A lysine set between two tyrosines on an exposed strand marks this site on the target, bis(5'-nucleosyl)-tetraphosphatase [asymmetrical] from the TACK group. All structures and binding effects described here are computed predictions, not laboratory measurements.

Target sequence: MLWKDVLKNMLKEYSAGAVLFGNFANNERKFLLLHYTSGHWDFPKGNVEAGETETETVKREIFEETGITDIRFVEGFVQPTFYKYKRGGSLVHKKVSFYLAQTATSSIKLSNEHQDFLWAECFSALTTLTYRSARDILVSADKFIKDRQKI

Starting minibinder, 94 residues: MKEKEELFEELFKILGGEYKEEFIVEIKGEPKKVTLWANFYDGDPPTYNIVLLESETDEEYFYAIFNAKGELVEFEIDEDLVKVLKEIIKALKQ

Folding the sequences together gives this model.
Amino acid sequence: MLWKDVLKNMLKEYSAGAVLFGNFANNERKFLLLHYTSGHWDFPKGNVEAGETETETVKREIFEETGITDIRFVEGFVQPTFYKYKRGGSLVHKKVSFYLAQTATSSIKLSNEHQDFLWAECFSALTTLTYRSARDILVSADKFIKDRQKI
Amino acid sequence: MKEKEELFEELFKILGGEYKEEFIVEIKGEPKKVTLWANFYDGDPPTYNIVLLESETDEEYFYAIFNAKGELVEFEIDEDLVKVLKEIIKALKQ
């Protein structure tokens, strides 16, 4: 913790997640959404633990939340987001990084943290995601995939 | 009403709660690439926040936090950066 951060009573938090997609049997691109017990729909994500890289966090969180192990990252897609908020009287500076990853596995073994899941095409996923920031990330991810496939 | 408060309230009104843009601004005589982040945080309670960060280092220049009703709750900005806040507001109004 930097001297300046101590004077401001500030904490730093880091999370990483992924837009996870698959082209399943009918070659239909679908994105994984999770219904968190808090009530919102979002991508799989979690806190970066000590000694982890962001992509190691993504692999761990996807496995813990879904049971999926066969993810492949799409190079060149990383979307950071930053937040400032208060927790227990402390200011928190939070960075969340979203990667793009592909799987061939559609079966899901949900953790206790989630009440449901959905494999959805882009339009349906946009109407299901709770937060605008997640919808914007999905639009960027879908465009990124399409641009690479164009060639 | 304090000038700084009024500036952050004006900025929040312009941005509409969620926004991102890069700017080139002058800080201590040096051009700096900065990113303005405006986000909703679904905490307990939920809040909106605005943060100006240096784009390469994520060094924080200023922030403001608004409650779910859009009322300013907290902010911090050094006096020498008020000019930067005014410049950003002006650029966004174009």

That lysine is the target's Lys84, and the 94-residue binder lays a sheet against its strand. Each variant makes substitutions in the working design, the best binder so far, and is compared with it.

## Variant 1

What do E18Y and I65V do to the starting design?

Prediction: The variant ranks worse and is dropped. The binder's loop residue Glu18 lies against the target's Arg132, and strand residue Ile65 against its Lys84 and Tyr85. Tyrosine removes a charge suited to arginine, and valine shortens the hydrophobic reach. Either may matter, but no reliable pose emerges.

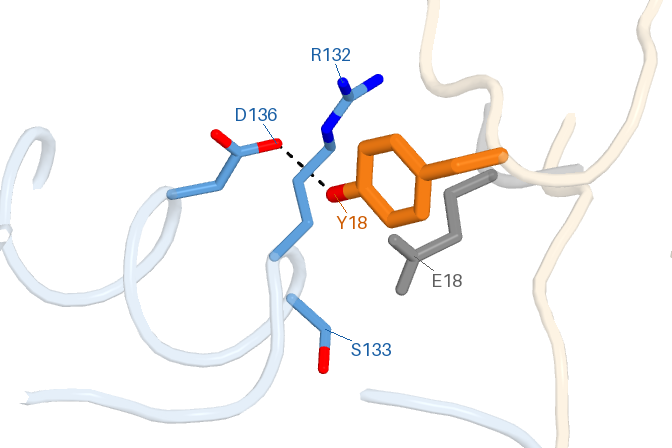
E18Y near the target's Arg132, Ser133 and Asp136, with the old side chain gray, the new one orange and target residues blue. These views use one predicted model apiece and draw its polar contacts as dashes; the text follows the consensus of the predictions, so the two can differ.

## Variant 2

How do V34A and E74D fare, both on binder strands?

Prediction: This pair scores above the working design and is kept. Asp74 retains the salt bridge to the target's Lys86, though the shorter acid no longer packs against it. Position 34 has no lasting target contact either way. The binder's Glu18 gains a hydrogen bond to the target's Arg132 backbone, but neither substitution can be credited alone.

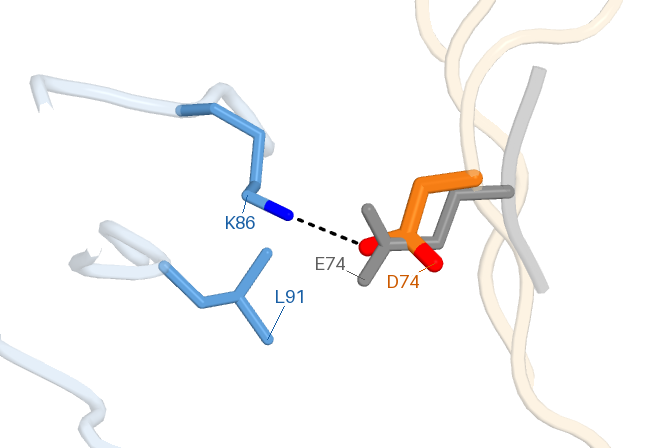
E74D beside the target's Lys86 and Leu91.

## Variant 3

What follows from T47E with D58E?

Prediction: The combination ranks far worse and is discarded. Like the aspartate before it, the binder's loop residue Glu58 rests on the target's Phe82 and pairs with Lys95. Strand position 47 grazes the target's Tyr85, and as glutamate also Lys86. The binder's Asp42 even gains hydrogen bonds to the target's Ser38 and His40, so the contacts leave the decline unexplained.

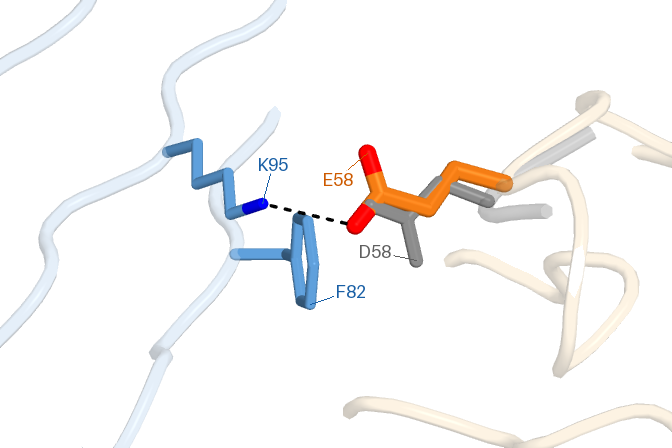
D58E with the target's Phe82 and Lys95.

## Variant 4

And if D58E comes with E5M?

Prediction: Together they are predicted to be helpful, and both carry forward. The longer Glu58 keeps its contact with the target's Phe82 and now packs along Lys95 as well as forming the salt bridge. Helix position 5 has no steady target contact. Since D58E appears in variant 3 too, its partner substitution evidently matters.

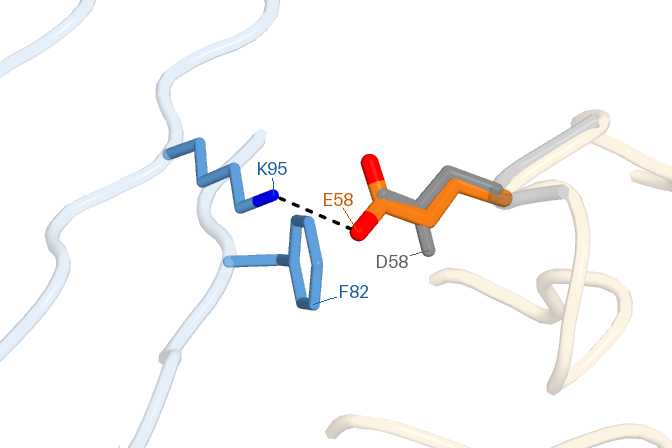
D58E next to the target's Phe82 and Lys95.

## Variant 5

What happens with E18Q and N39E?

Prediction: The variant scores far below the working design, which stays. The binder's Glu18 hydrogen-bonds with the target's Arg132, while strand residue Asn39 bonds to the target's Thr81 and Phe82 backbone. Glutamine removes the charge at 18, and glutamate cannot donate hydrogen bonds as Asn39 can. Either loss might explain why the pose becomes uncertain.

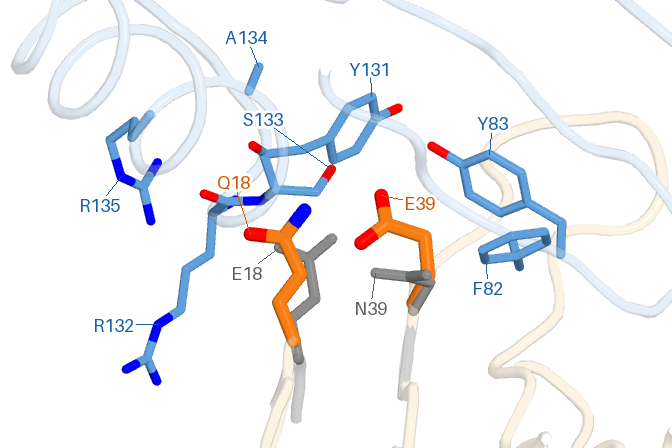
N39E and E18Q overlaid on the earlier pose, near target residues including Phe82, Tyr83, Tyr131 and Arg132.

## Variant 6

Where do D42Y and N49Q leave the design?

Prediction: It ranks far worse, and neither is retained. The binder's loop residue Asp42 hydrogen-bonds to the target's Tyr131, and strand residue Asn49 to its Lys84 backbone. A bulky ring or a longer amide could upset these close fits, though the variant has no dependable pose to inspect.

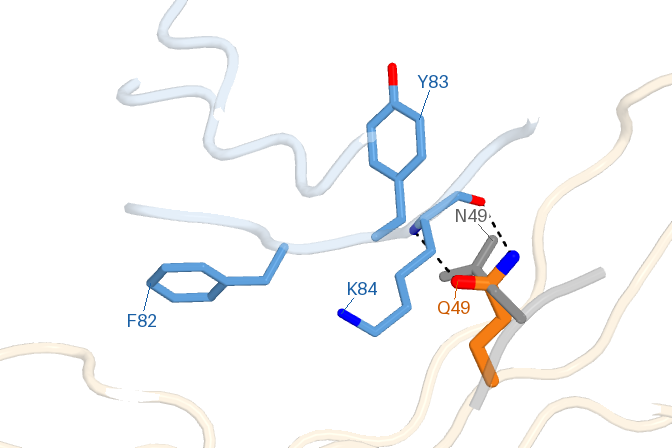
N49Q by the target's Phe82, Tyr83 and Lys84.

## Variant 7

What is the effect of E18A plus Y63F?

Prediction: The pair is predicted to be very harmful and is set aside. Alanine strips away the acid facing the target's Arg132. The binder's strand residue Tyr63 lies on the target's Lys84 and Leu91, and phenylalanine removes only its hydroxyl. That suggests position 18 matters more, but the pose is unreliable and the effects are inseparable.

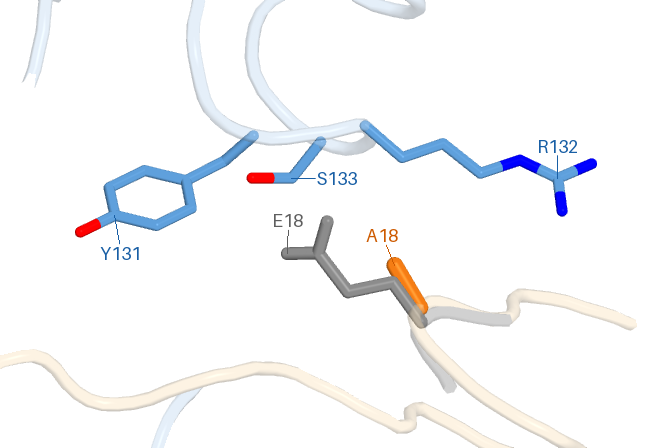
E18A placed on the earlier pose, with the target's Tyr131, Arg132 and Ser133.

## Variant 8

How do the strand substitutions F40Q and I65L compare?

Prediction: They score below the working design and are dropped. The binder's Phe40 packs against the target's Tyr131, whereas Gln40 merely brushes Tyr83, so lost aromatic packing is a plausible cost. Leu65 preserves isoleucine's contacts with the target's Lys84 and Tyr85. The binder's Tyr41 also shifts its hydrogen bond from the target's Tyr85 to Lys94.

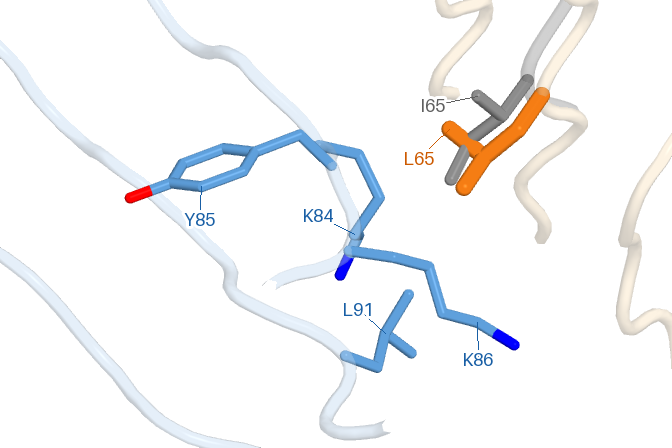
I65L among the target's Lys84, Tyr85, Lys86 and Leu91.

## Variant 9

What about M1E and A68L, both in binder loop regions?

Prediction: This variant ranks better and becomes the working design. Neither position touches the target steadily, before or after. The binder's Tyr41 gains packing and a hydrogen bond with the target's Lys94, but it does so in variant 8 too, so the contacts offer no clear explanation.

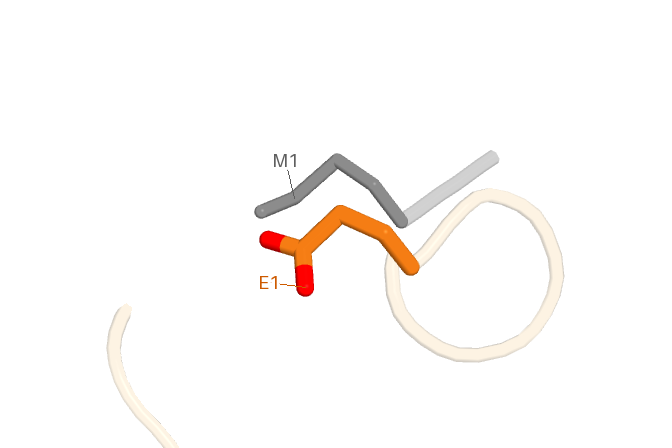
M1E, with no target residue near enough to draw.

## Variant 10

What comes of E58L with Y63V?

Prediction: The result scores far below the working design and is not kept. Leu58 cannot form glutamate's salt bridge with the target's Lys95, and Val63 offers less surface than tyrosine to its Lys84 and Leu91. Either loss could account for the lack of a credible pose.

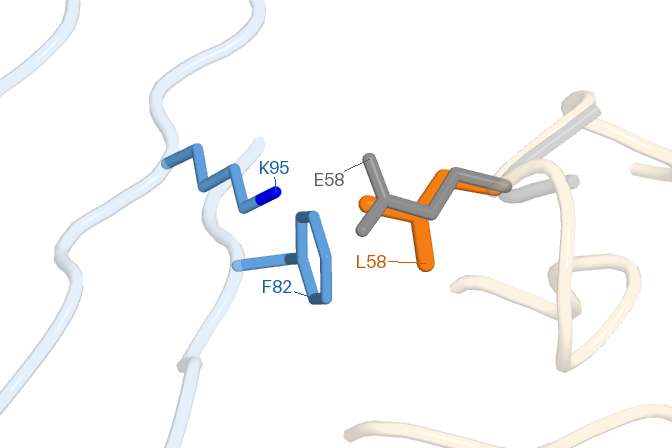
E58L superposed on the earlier pose, beside the target's Phe82 and Lys95.

## Variant 11

How does the binder respond to Y41M and E60Q?

Prediction: It ranks far worse, so the working design stands. The binder's strand residue Tyr41 packs against the target's Tyr83, Tyr85 and Lys94, and methionine lacks both its ring and its hydrogen-bonding hydroxyl. Loop residue Glu60 forms a salt bridge with the target's Lys84 that neutral glutamine cannot. Both changes may contribute, and the placement is uncertain.

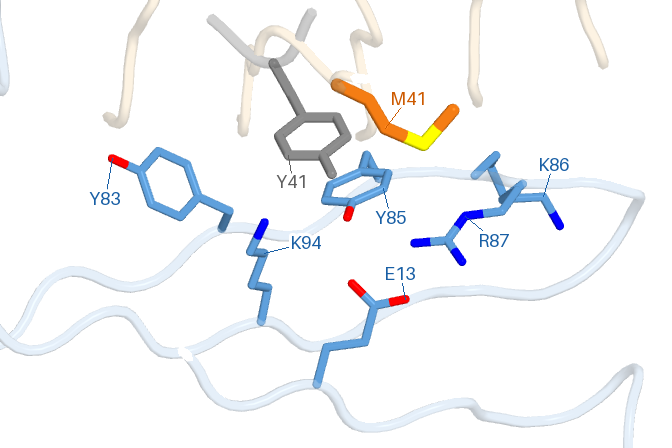
Y41M near target residues including Tyr83, Tyr85 and Lys94.

## Variant 12

What if E18Y is paired with E60R?

Prediction: These substitutions are predicted to be strongly harmful and are discarded. The binder loses the acids facing the target's Arg132 and Lys84, and Arg60 may repel that lysine. No trustworthy pose remains to confirm this.

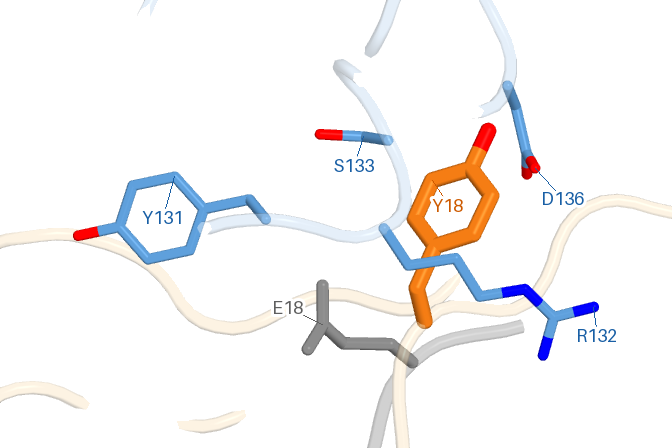
E18Y laid over the earlier pose, near the target's Tyr131, Arg132, Ser133 and Asp136.

## Variant 13

How do L53T and E60A turn out?

Prediction: The variant scores far below the working design and is dropped. The binder's strand residue Leu53 nestles against the target's Phe82 and His93, rings that smaller, polar threonine probably covers less well. Ala60 gives up the salt bridge to the target's Lys84. The pose is again unresolved.

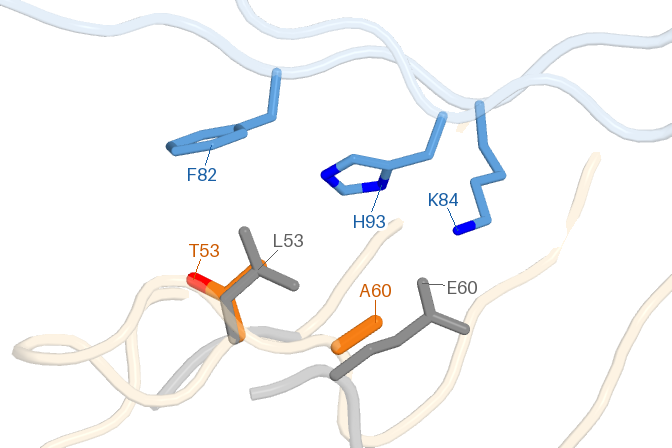
L53T and E60A overlaid on the earlier pose, with the target's Phe82, Lys84 and His93.

## Variant 14

What results from M5E together with I65L?

Prediction: The pair ranks far worse and is left behind. Position 5 returns to glutamate, still without steady target contact, and Leu65 touches the target's Lys84, Tyr85 and Lys86 as isoleucine does. The binder's Val51 and Asp74 gain packing on the target's Lys84 and Lys86, respectively, but its Phe40 loses the target's Tyr131. That loss, shared with variant 8, may contribute.

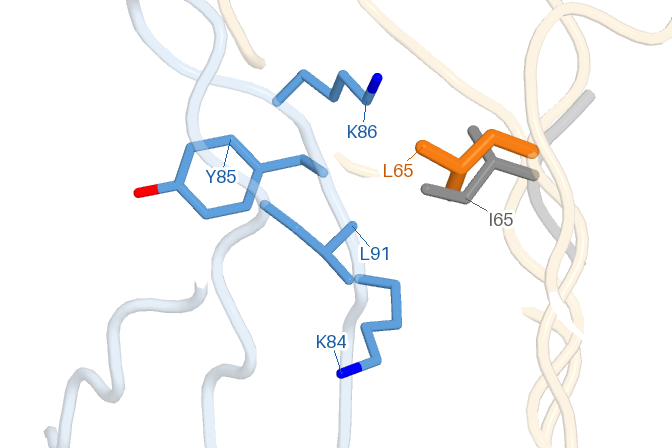
I65L against the target's Lys84, Tyr85, Lys86 and Leu91.

## Variant 15

What do E18R and Y63A bring?

Prediction: They are predicted to be very harmful and are not adopted. Arg18 would put a positive charge beside the target's Arg132, and Ala63 removes the ring covering its Lys84 and Leu91. Repulsion and lost packing are plausible causes, though no convincing pose is found.

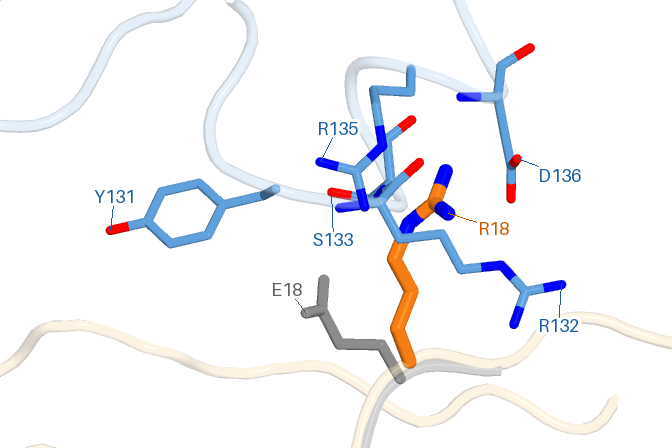
E18R set on the earlier pose, near target residues including Arg132, Arg135 and Asp136.

## What the target wants

The best design is variant 9, carrying M1E, E5M, V34A, D58E, A68L and E74D. It ranks far better than the start and has a confidently modelled interface.

Final sequence: EKEKMELFEELFKILGGEYKEEFIVEIKGEPKKATLWANFYDGDPPTYNIVLLESETEEEYFYAIFNLKGELVDFEIDEDLVKVLKEIIKALKQ

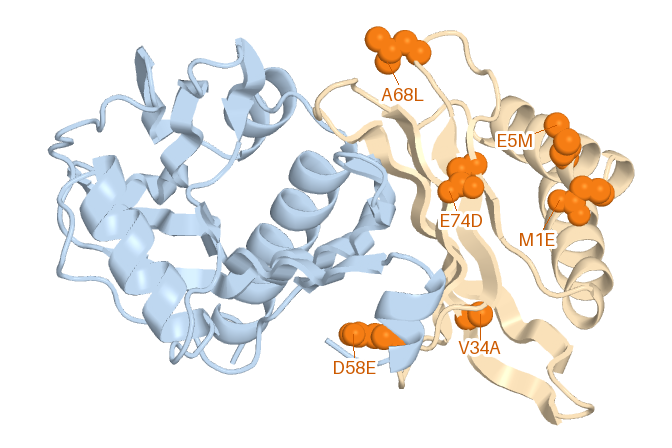
The final complex, with the target pale blue, the binder pale orange and side chains that differ from the start as orange spheres.

The predictions favor binder acids facing the target's basic residues: Glu18 at Arg132, Glu58 at Lys95, Glu60 at Lys84 and Asp74 at Lys86. They also favor the short amides Asn39 and Asn49, which hydrogen-bond to the target strand's backbone. Around these, the binder's aromatic Trp37, Phe40, Tyr41 and Tyr63 and aliphatic Leu53 and Ile65 cover the target's rings and lysine side chains.

The predictions argue against neutralizing or reversing the acids at 18, 58 and 60, lengthening the amides, shrinking the packing residues or replacing Ile65 with leucine or valine. Because every substitution comes with a partner, these preferences remain inferences rather than isolated effects.